# Antibody Fv designs against a putative glycosyl transferase

The binder, an antibody Fv, covers two helices, two strands and the adjoining loops of a putative glycosyl transferase from Gammaproteobacteria, a surface that mixes nonpolar and charged side chains. All structures and binding effects here are predictions, not measurements.

Target: MSALLQRQKRAQALPTPFVSVVCPTYNRREFLPYLLYIWQYQDYPADKRELIILDDSPASNADLIAMMSDPSQPNVRYIHSPERLVLGQKRNMLNELATGEYIICFDDDGLLRAE

Starting design: VH: QVQLVQSGAEVKKPGASVKVSCKASGYTFSSYDTSWVRQAPGQGLEWMGVIAGSGRTRYAQKLQGRVTMTTDTSTSTAYMELRSLRSDDTAVYYCARDIIVYFDVWGQGTTVTVSS VL: DIQMTQSPSSLSASVGDRVTITCRASEDIRLLVSWYQQKPGKAPKLLIYAARLLETGVPSRFSGSGSGTDFTLTISSLQPEDFATYYCQQAQRPYTFGQGTKLEIK

Folding the sequences together gives this model.
Amino acid sequence: MSALLQRQKRAQALPTPFVSVVCPTYNRREFLPYLLYIWQYQDYPADKRELIILDDSPASNADLIAMMSDPSQPNVRYIHSPERLVLGQKRNMLNELATGEYIICFDDDGLLRAE
Amino acid sequence: QVQLVQSGAEVKKPGASVKVSCKASGYTFSSYDTSWVRQAPGQGLEWMGVIAGSGRTRYAQKLQGRVTMTTDTSTSTAYMELRSLRSDDTAVYYCARDIIVYFDVWGQGTTVTVSS
Amino acid sequence: DIQMTQSPSSLSASVGDRVTITCRASEDIRLLVSWYQQKPGKAPKLLIYAARLLETGVPSRFSGSGSGTDFTLTISSLQPEDFATYYCQQAQRPYTFGQGTKLEIK
Repeated sequence: MSALLQRQKRAQALPTPFVSVVCPTYNRREFLPYLLYIWQYQDYPADKRELIILDDSPASNADLIAMMSDPSQPNVRYIHSPERLVLGQKRNMLNELATGEYIICFDDDGLLRAE
Repeated sequence: QVQLVQSGAEVKKPGASVKVSCKASGYTFSSYDTSWVRQAPGQGLEWMGVIAGSGRTRYAQKLQGRVTMTTDTSTSTAYMELRSLRSDDTAVYYCARDIIVYFDVWGQGTTVTVSS
Repeated sequence: DIQMTQSPSSLSASVGDRVTITCRASEDIRLLVSWYQQKPGKAPKLLIYAARLLETGVPSRFSGSGSGTDFTLTISSLQPEDFATYYCQQAQRPYTFGQGTKLEIK
């Protein structure tokens, strides 16, 4: 009884912090659906999270991101830089974009290695 | 070439409805969102809502209940219907291709005049 | 709603001048600002997105800066074709435009 009530209190009383997931990407159009699929099926309140994609590919992938996004749940941000950025610049810009109490970084290398 | 072409000007009486069309060409219409933005005479721009290629929508809170946005993917055309028109709905109505956080291509605008 | 306040409401300048237009958000909008140019009787045209990225085909005399709540559009050397009204737009939640800045060329 007491332990169950403490779990219920903890779950109800715990704040749901805002989380920013940031993803620098370059010429990885084929992996973006995988990222968006993982994002879509997160077990976290949609209004408490955001996905921020900074893409410095020569061509924009906005068509793919928009097609897979839901405007009624508009926490996906996509920014295309037509100029190539070094990874440090991409991380700095993504950190400037994130407002979350917690920031989670998904690198291209991490996604490829997980495969 | 990416292009949005809108239907012609309309004159309406208060209480009526208006439906504006926006035909897209030069891109895969169903892959992008379409936003609607209006501009009253001598005023700034006001976002009205967005419709995705999937048909999912989000409307500005001020217009919720009065606006309906639809698409016909077979004709690459977006529609915006505004009901229960008032004189302060007199404006130029624009459609724009919404690429998530900004609008890169705009239609030419449709003037809607609401007068008694 | 997030309010966007532009300054000045209007200004006059000469060809070759450096012009700055500012936009202030009522809350932190990070880099989620775009700038549009609208000429009389025409639809708006995108100039700048993500506060500082230049849209393809826009002359390099246009630049953007700022983050958080304060943003600036700069025209480094004003040309006669830059006569227009300029709008900022936030994309933090959903979209709000500034009231506009009318730029007149002498």

Numbering runs sequentially along each chain. Binder residues are marked heavy or light, and all others belong to the target.

## Light L32M and light L53Y

Light Leu32 in CDR-L1 rests on the target's Arg77 and Leu97, and light Leu53 in CDR-L2 on Ser81 and Met93. Changing both appears, in the prediction, to impair binding severely. The complex cannot be modelled with confidence, so the contacts offer no explanation and neither change can be singled out. The starting design stays.

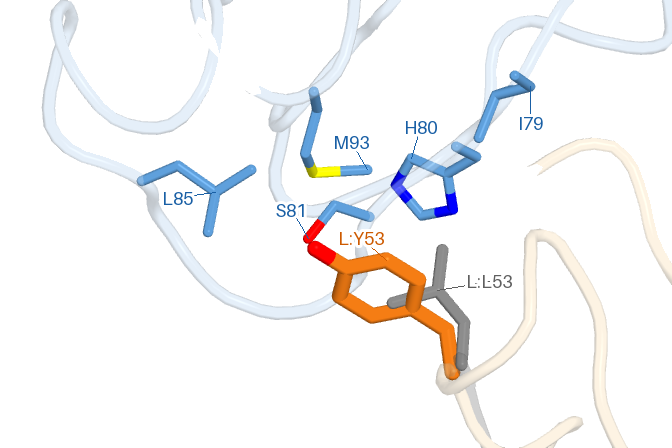
Light L53Y near Ser81 and Met93, with the old side chain gray, the new one orange and target residues blue. Only one of the repeated predictions is pictured each time, with dashes for its possible hydrogen bonds; the discussion ignores those that don't recur across predictions.

## Heavy D33W

Heavy Asp33 in CDR-H1 only grazes Ala66 and Pro71. With tryptophan here, the design is predicted to be a far better binder than the start, and the change is kept.

Heavy Trp33 lies against Ala66, Ser69, Asp70 and Pro71 and hydrogen-bonds to the Ala66 backbone. Heavy Val50 also meets Pro71, while heavy Ile100 loses contact with Tyr78. The broad indole probably fills space that aspartate leaves open, and removing a negative charge near Asp70 may help.

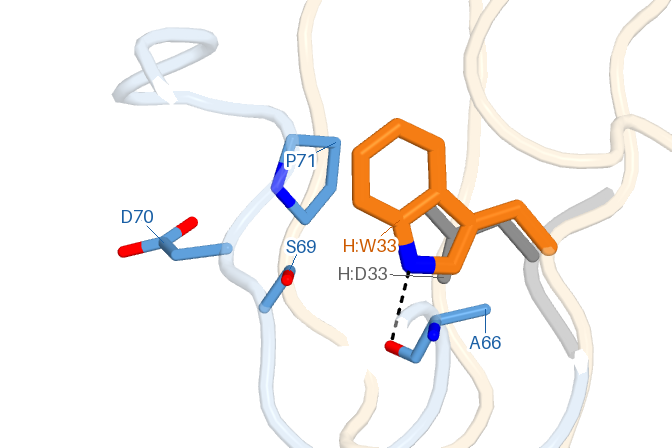
Heavy D33W with Ala66, Ser69, Asp70 and Pro71.

## Heavy I99V and light Y49F

Heavy Ile99 in CDR-H3 touches Ala62, and light Tyr49, a framework residue, hydrogen-bonds to the His80 backbone. All told, the variant is expected to bind about as well as the best design so far, and is set aside. Valine still reaches Ala62, and phenylalanine leans on His80 without the hydrogen bond, suggesting that the hydroxyl is dispensable.

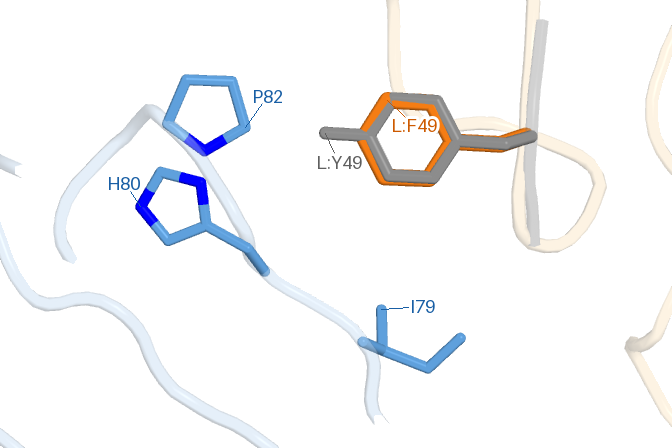
Light Y49F with Ile79, His80 and Pro82.

## Heavy R56K

Heavy Arg56 in CDR-H2 lies along Asp70 and Pro71, forming a salt bridge with the aspartate. Lysine makes the modelled hold neither tighter nor looser, so arginine stays. The same contacts and salt bridge persist, as might be expected of another long, positive side chain.

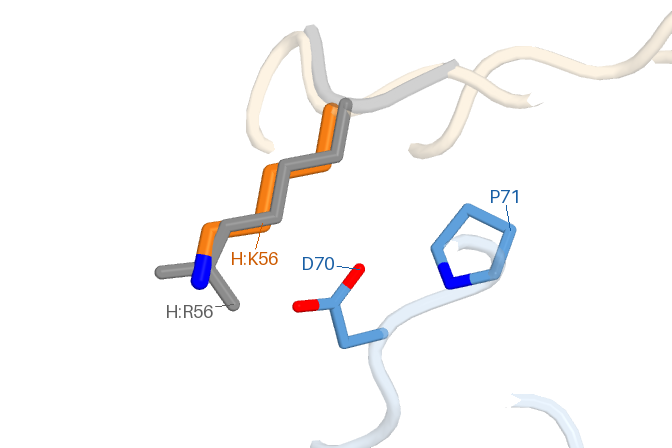
Heavy R56K beside Asp70 and Pro71.

## Heavy S31W and light L31I

Heavy Ser31 touches Asp63 and shares a backbone hydrogen bond with Met67, while light Leu31 sits on Met93, Glu96 and Leu97. The prediction places this pair level with the best design so far, and it is not adopted. Tryptophan keeps the serine's interactions and adds side-chain reach to Leu64 and Met67, and isoleucine keeps the leucine's partners. The extra contact brings no evident gain.

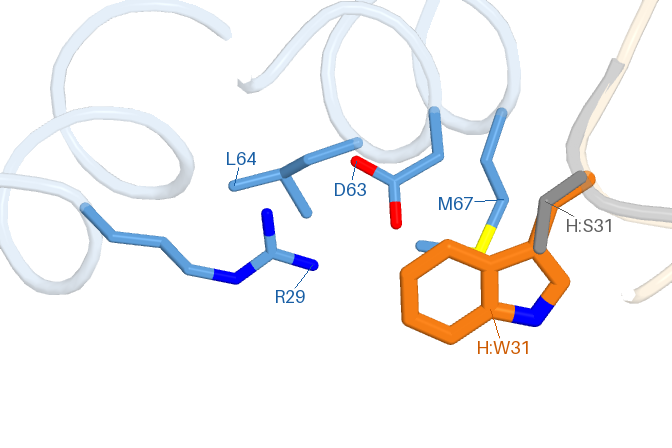
Heavy S31W with Arg29, Asp63, Leu64 and Met67.

## Heavy V101I

Heavy Val101 in CDR-H3 sits just at the edge of Tyr78 and Ile79. Isoleucine appears to have no effect on predicted binding and is not kept. It does settle against Ile79, but one added carbon may bury too little to matter.

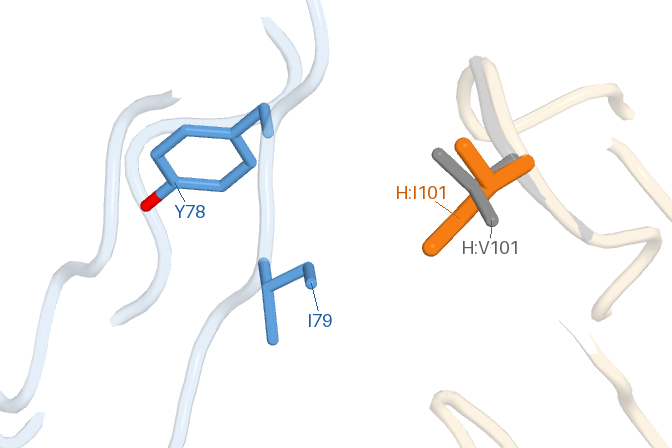
Heavy V101I near Tyr78 and Ile79.

## Heavy S31E and light R30Q

Heavy Ser31 neighbors Asp63. Light Arg30 lies across Glu96 to Thr99 and hydrogen-bonds to the Ala98 backbone. The two changes likely give a poorer binder than the best design so far, by prediction, and are dropped.

Heavy Glu31 puts a negative charge beside Asp63, while light Gln30 gives up the Ala98 bond and a positive charge near Glu96. Either could account for the decline, which comes despite a new hydrogen bond from light Gln92 to Arg77.

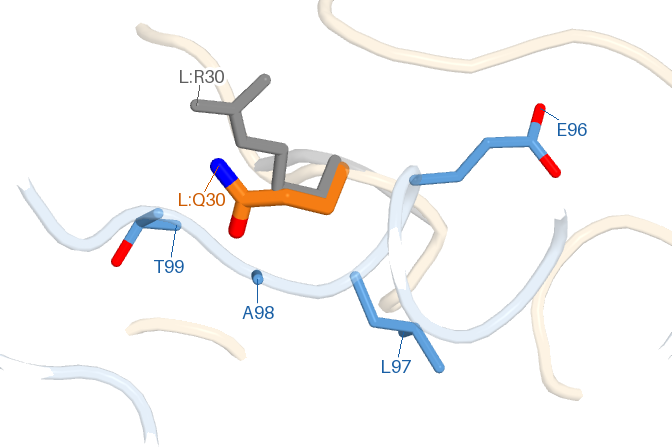
Light R30Q with Glu96, Leu97, Ala98 and Thr99.

## Heavy V101N and light Q92R

Heavy Val101 brushes Tyr78 and Ile79, and light Gln92 in CDR-L3 bonds to Arg77 through its own backbone. Overall, this variant is computed to bind more strongly, and both changes are carried forward.

Heavy Asn101 hardly reaches Arg77, and light Arg92 keeps the same backbone bond. These contacts do not explain the gain, and neither change can take the credit alone.

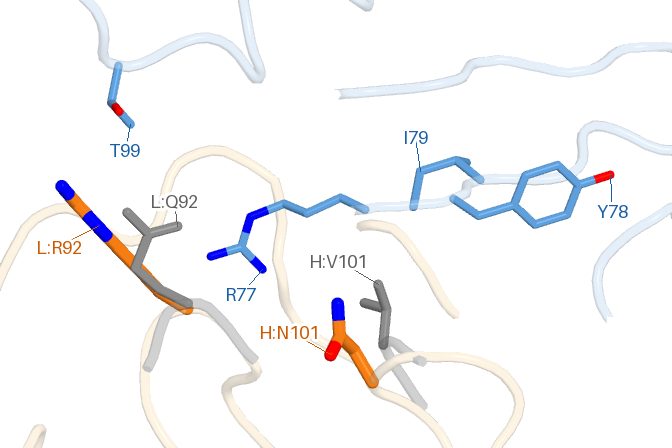
Light Q92R and heavy V101N with Arg77, Tyr78, Ile79 and Thr99.

## Heavy I99W and light L31M

Heavy Ile99 meets Ala62, and light Leu31 covers Met93, Glu96 and Leu97. The modelled hold becomes much looser with these changes, and both are discarded.

Tryptophan extends to Ser60, methionine keeps the leucine's partners, and light Arg30 gains contact with Glu96, so the contacts reveal no clear cause. Both positions tolerated compact, branched replacements earlier, which hints that the ring's bulk or methionine's flexibility fits poorly.

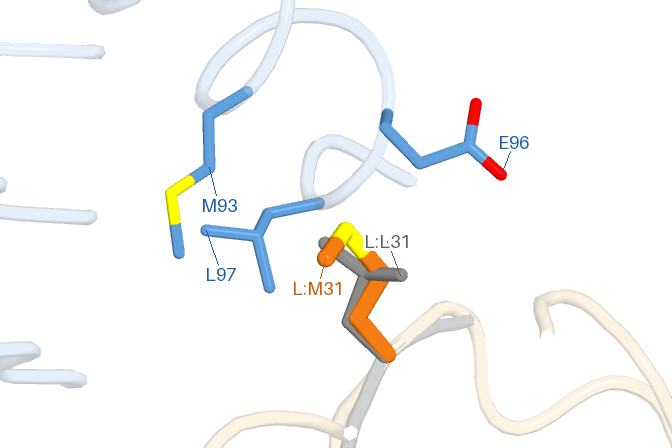
Light L31M with Met93, Glu96 and Leu97.

## Heavy W33N and light R92Q

Heavy Trp33 spans Ala66 and Ser69 to Pro71, and light Arg92 makes the backbone bond to Arg77. The prediction puts this design below the best so far, so both residues stay as they are.

Light Gln92 preserves its bond, but heavy Asn33 only skims Ala66. Heavy Ile99 leaves Ala62, and light Arg30 trades the Ala98 backbone for that of Leu97, pairing with Glu50 but approaching the like-charged Arg77. Losing the indole is a plausible cause, though reverting light position 92 may contribute.

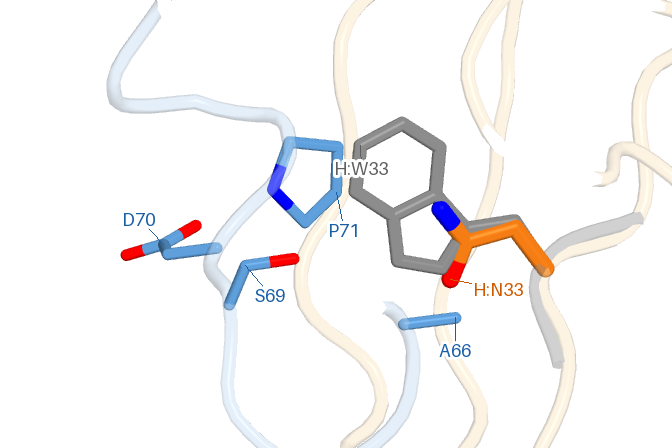
Heavy W33N with Ala66, Ser69, Asp70 and Pro71.

## Heavy S30A

Heavy Ser30 in CDR-H1 makes only glancing contact with Met67. Alanine appears to leave computed binding unchanged and is not retained. It is just as distant, so this position probably contributes little.

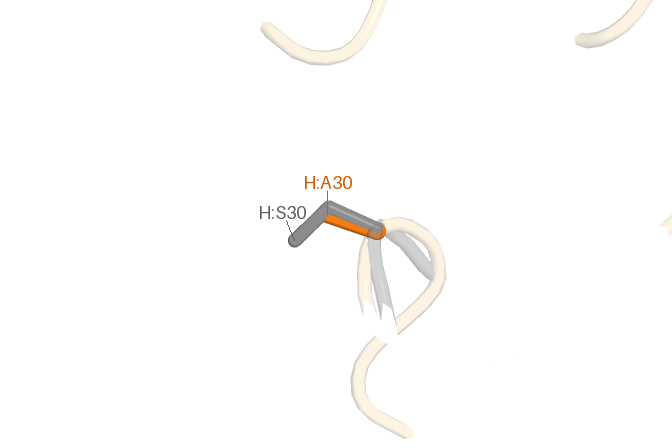
Heavy S30A, with no target residue close enough to be drawn.

## Light L31I and light L53N

Light Leu31 and light Leu53 both rest on Met93, the former also on Glu96 and Leu97. The result is a poorer predicted binder than the best design so far, and it is dropped.

Isoleucine holds its contacts, whereas asparagine nearly loses Met93, and heavy Arg58 parts from Ser72. Since light L31I was tolerated in another pairing, the short, polar asparagine beside a greasy methionine is the likelier cause.

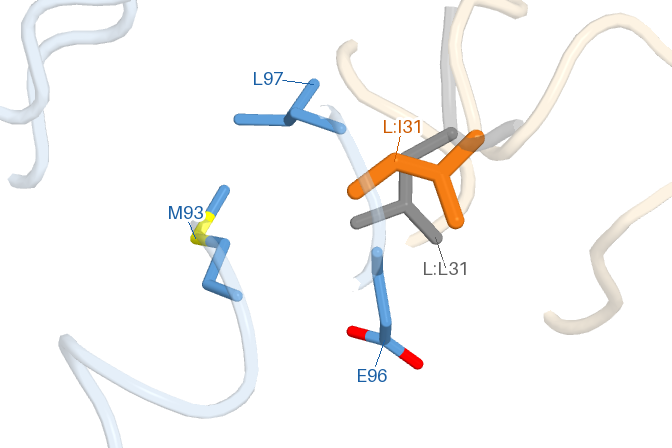
Light L31I with Met93, Glu96 and Leu97.

## Light Y49W and light R92P

Light Tyr49 bonds to the His80 backbone, and the backbone of light Arg92 to Arg77. Taken together, the changes are predicted to weaken binding, and neither is kept.

Tryptophan retains the His80 bond and reaches Pro82. With proline, which lacks an amide hydrogen and restricts the loop, the backbone bonds from light positions 91 and 92 to Arg77 both vanish. That is the more plausible cause, although it is not isolated.

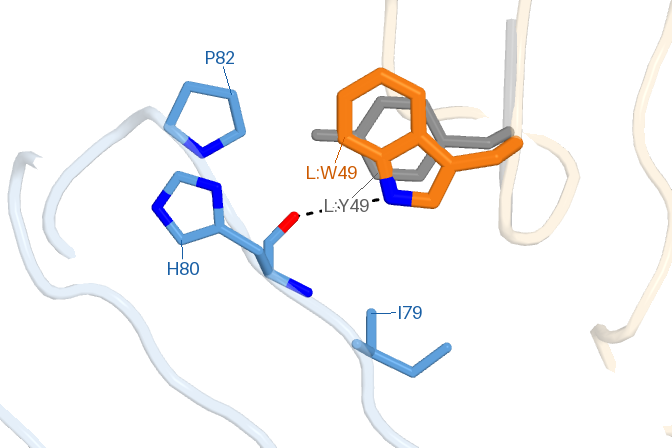
Light Y49W with Ile79, His80 and Pro82.

## Heavy V50F

Heavy Val50 in CDR-H2 sits against Pro71. Phenylalanine makes the expected hold far looser, so valine stays. The ring still touches Pro71, but heavy Arg58 loses Pro71, Ser72 and Pro74. The added bulk probably crowds this neighbor away from the target loop.

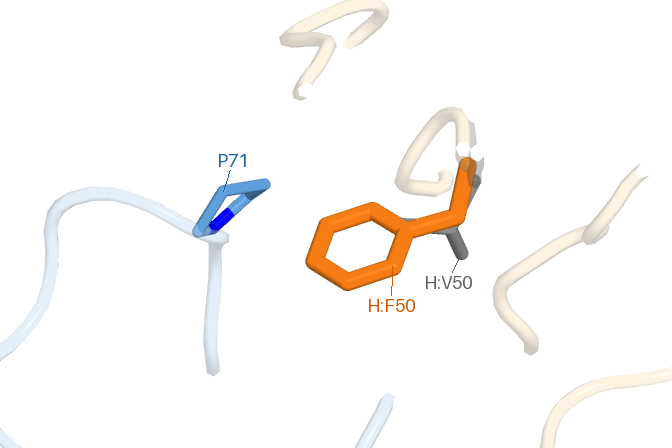
Heavy V50F beside Pro71.

## Heavy R56Y and light Y49L

Heavy Arg56 lies on Asp70 and Pro71, with a salt bridge to Asp70 and a hydrogen bond to Ser72. Light Tyr49 bonds to the His80 backbone. The prediction sets this pair level with the best design so far, which stands.

Heavy Tyr56 still covers Asp70 and Pro71 but makes neither polar link, light Leu49 only grazes Ile79 and His80, and heavy Arg58 loses Pro74. Unless the changes offset each other, these interactions seem inessential.

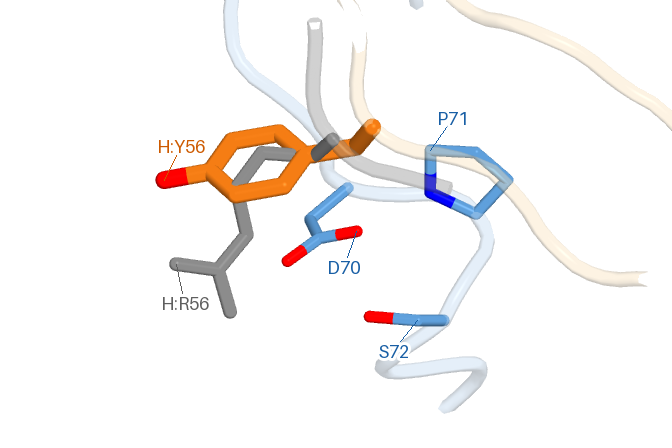
Heavy R56Y with Asp70, Pro71 and Ser72.

## The final design and what the target wants

The best design overall carries heavy D33W, heavy V101N and light Q92R. It is predicted to bind far better than the start, with a confidently modelled interface.

Final design: VH: QVQLVQSGAEVKKPGASVKVSCKASGYTFSSYWTSWVRQAPGQGLEWMGVIAGSGRTRYAQKLQGRVTMTTDTSTSTAYMELRSLRSDDTAVYYCARDIINYFDVWGQGTTVTVSS VL: DIQMTQSPSSLSASVGDRVTITCRASEDIRLLVSWYQQKPGKAPKLLIYAARLLETGVPSRFSGSGSGTDFTLTISSLQPEDFATYYCQQARRPYTFGQGTKLEIK

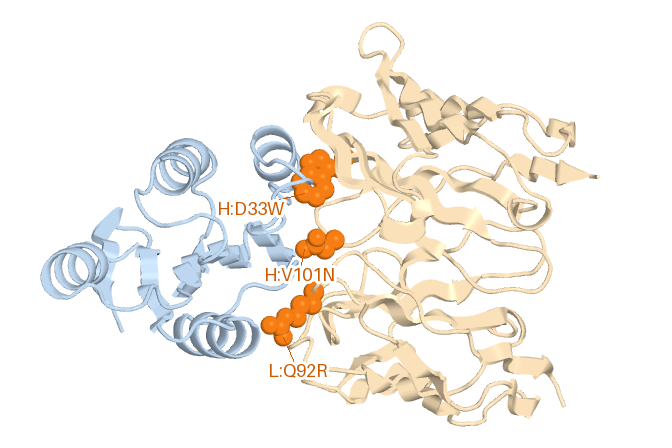
The whole final complex, with the target pale blue, the binder pale orange and the changed side chains as orange spheres.

The predictions most clearly favor tryptophan at heavy 33, covering Ala66 through Pro71 and bonding to the target backbone. Nearby, they favor a small side chain at heavy 50, leaving heavy Arg58 on the Pro71 to Pro74 loop. Heavy Ile100 supplies nonpolar contact with Ile65, Ala66 and Tyr78.

On the light chain, they favor branched aliphatic residues at 31, 32 and 53 over Met93 and Leu97, Arg30 near Glu96, and intact backbone bonds from 91 and 92 to Arg77, though this evidence comes from paired changes. Heavy Asn101 and light Arg92 are favored together. Heavy 30 and 56 and light 49 look permissive.

The clearest thing to avoid is phenylalanine at heavy 50. With less certainty, the predictions also discourage bulk at heavy 99, an acid at heavy 31, proline at light 92, methionine at light 31 or 32, and tyrosine or asparagine at light 53.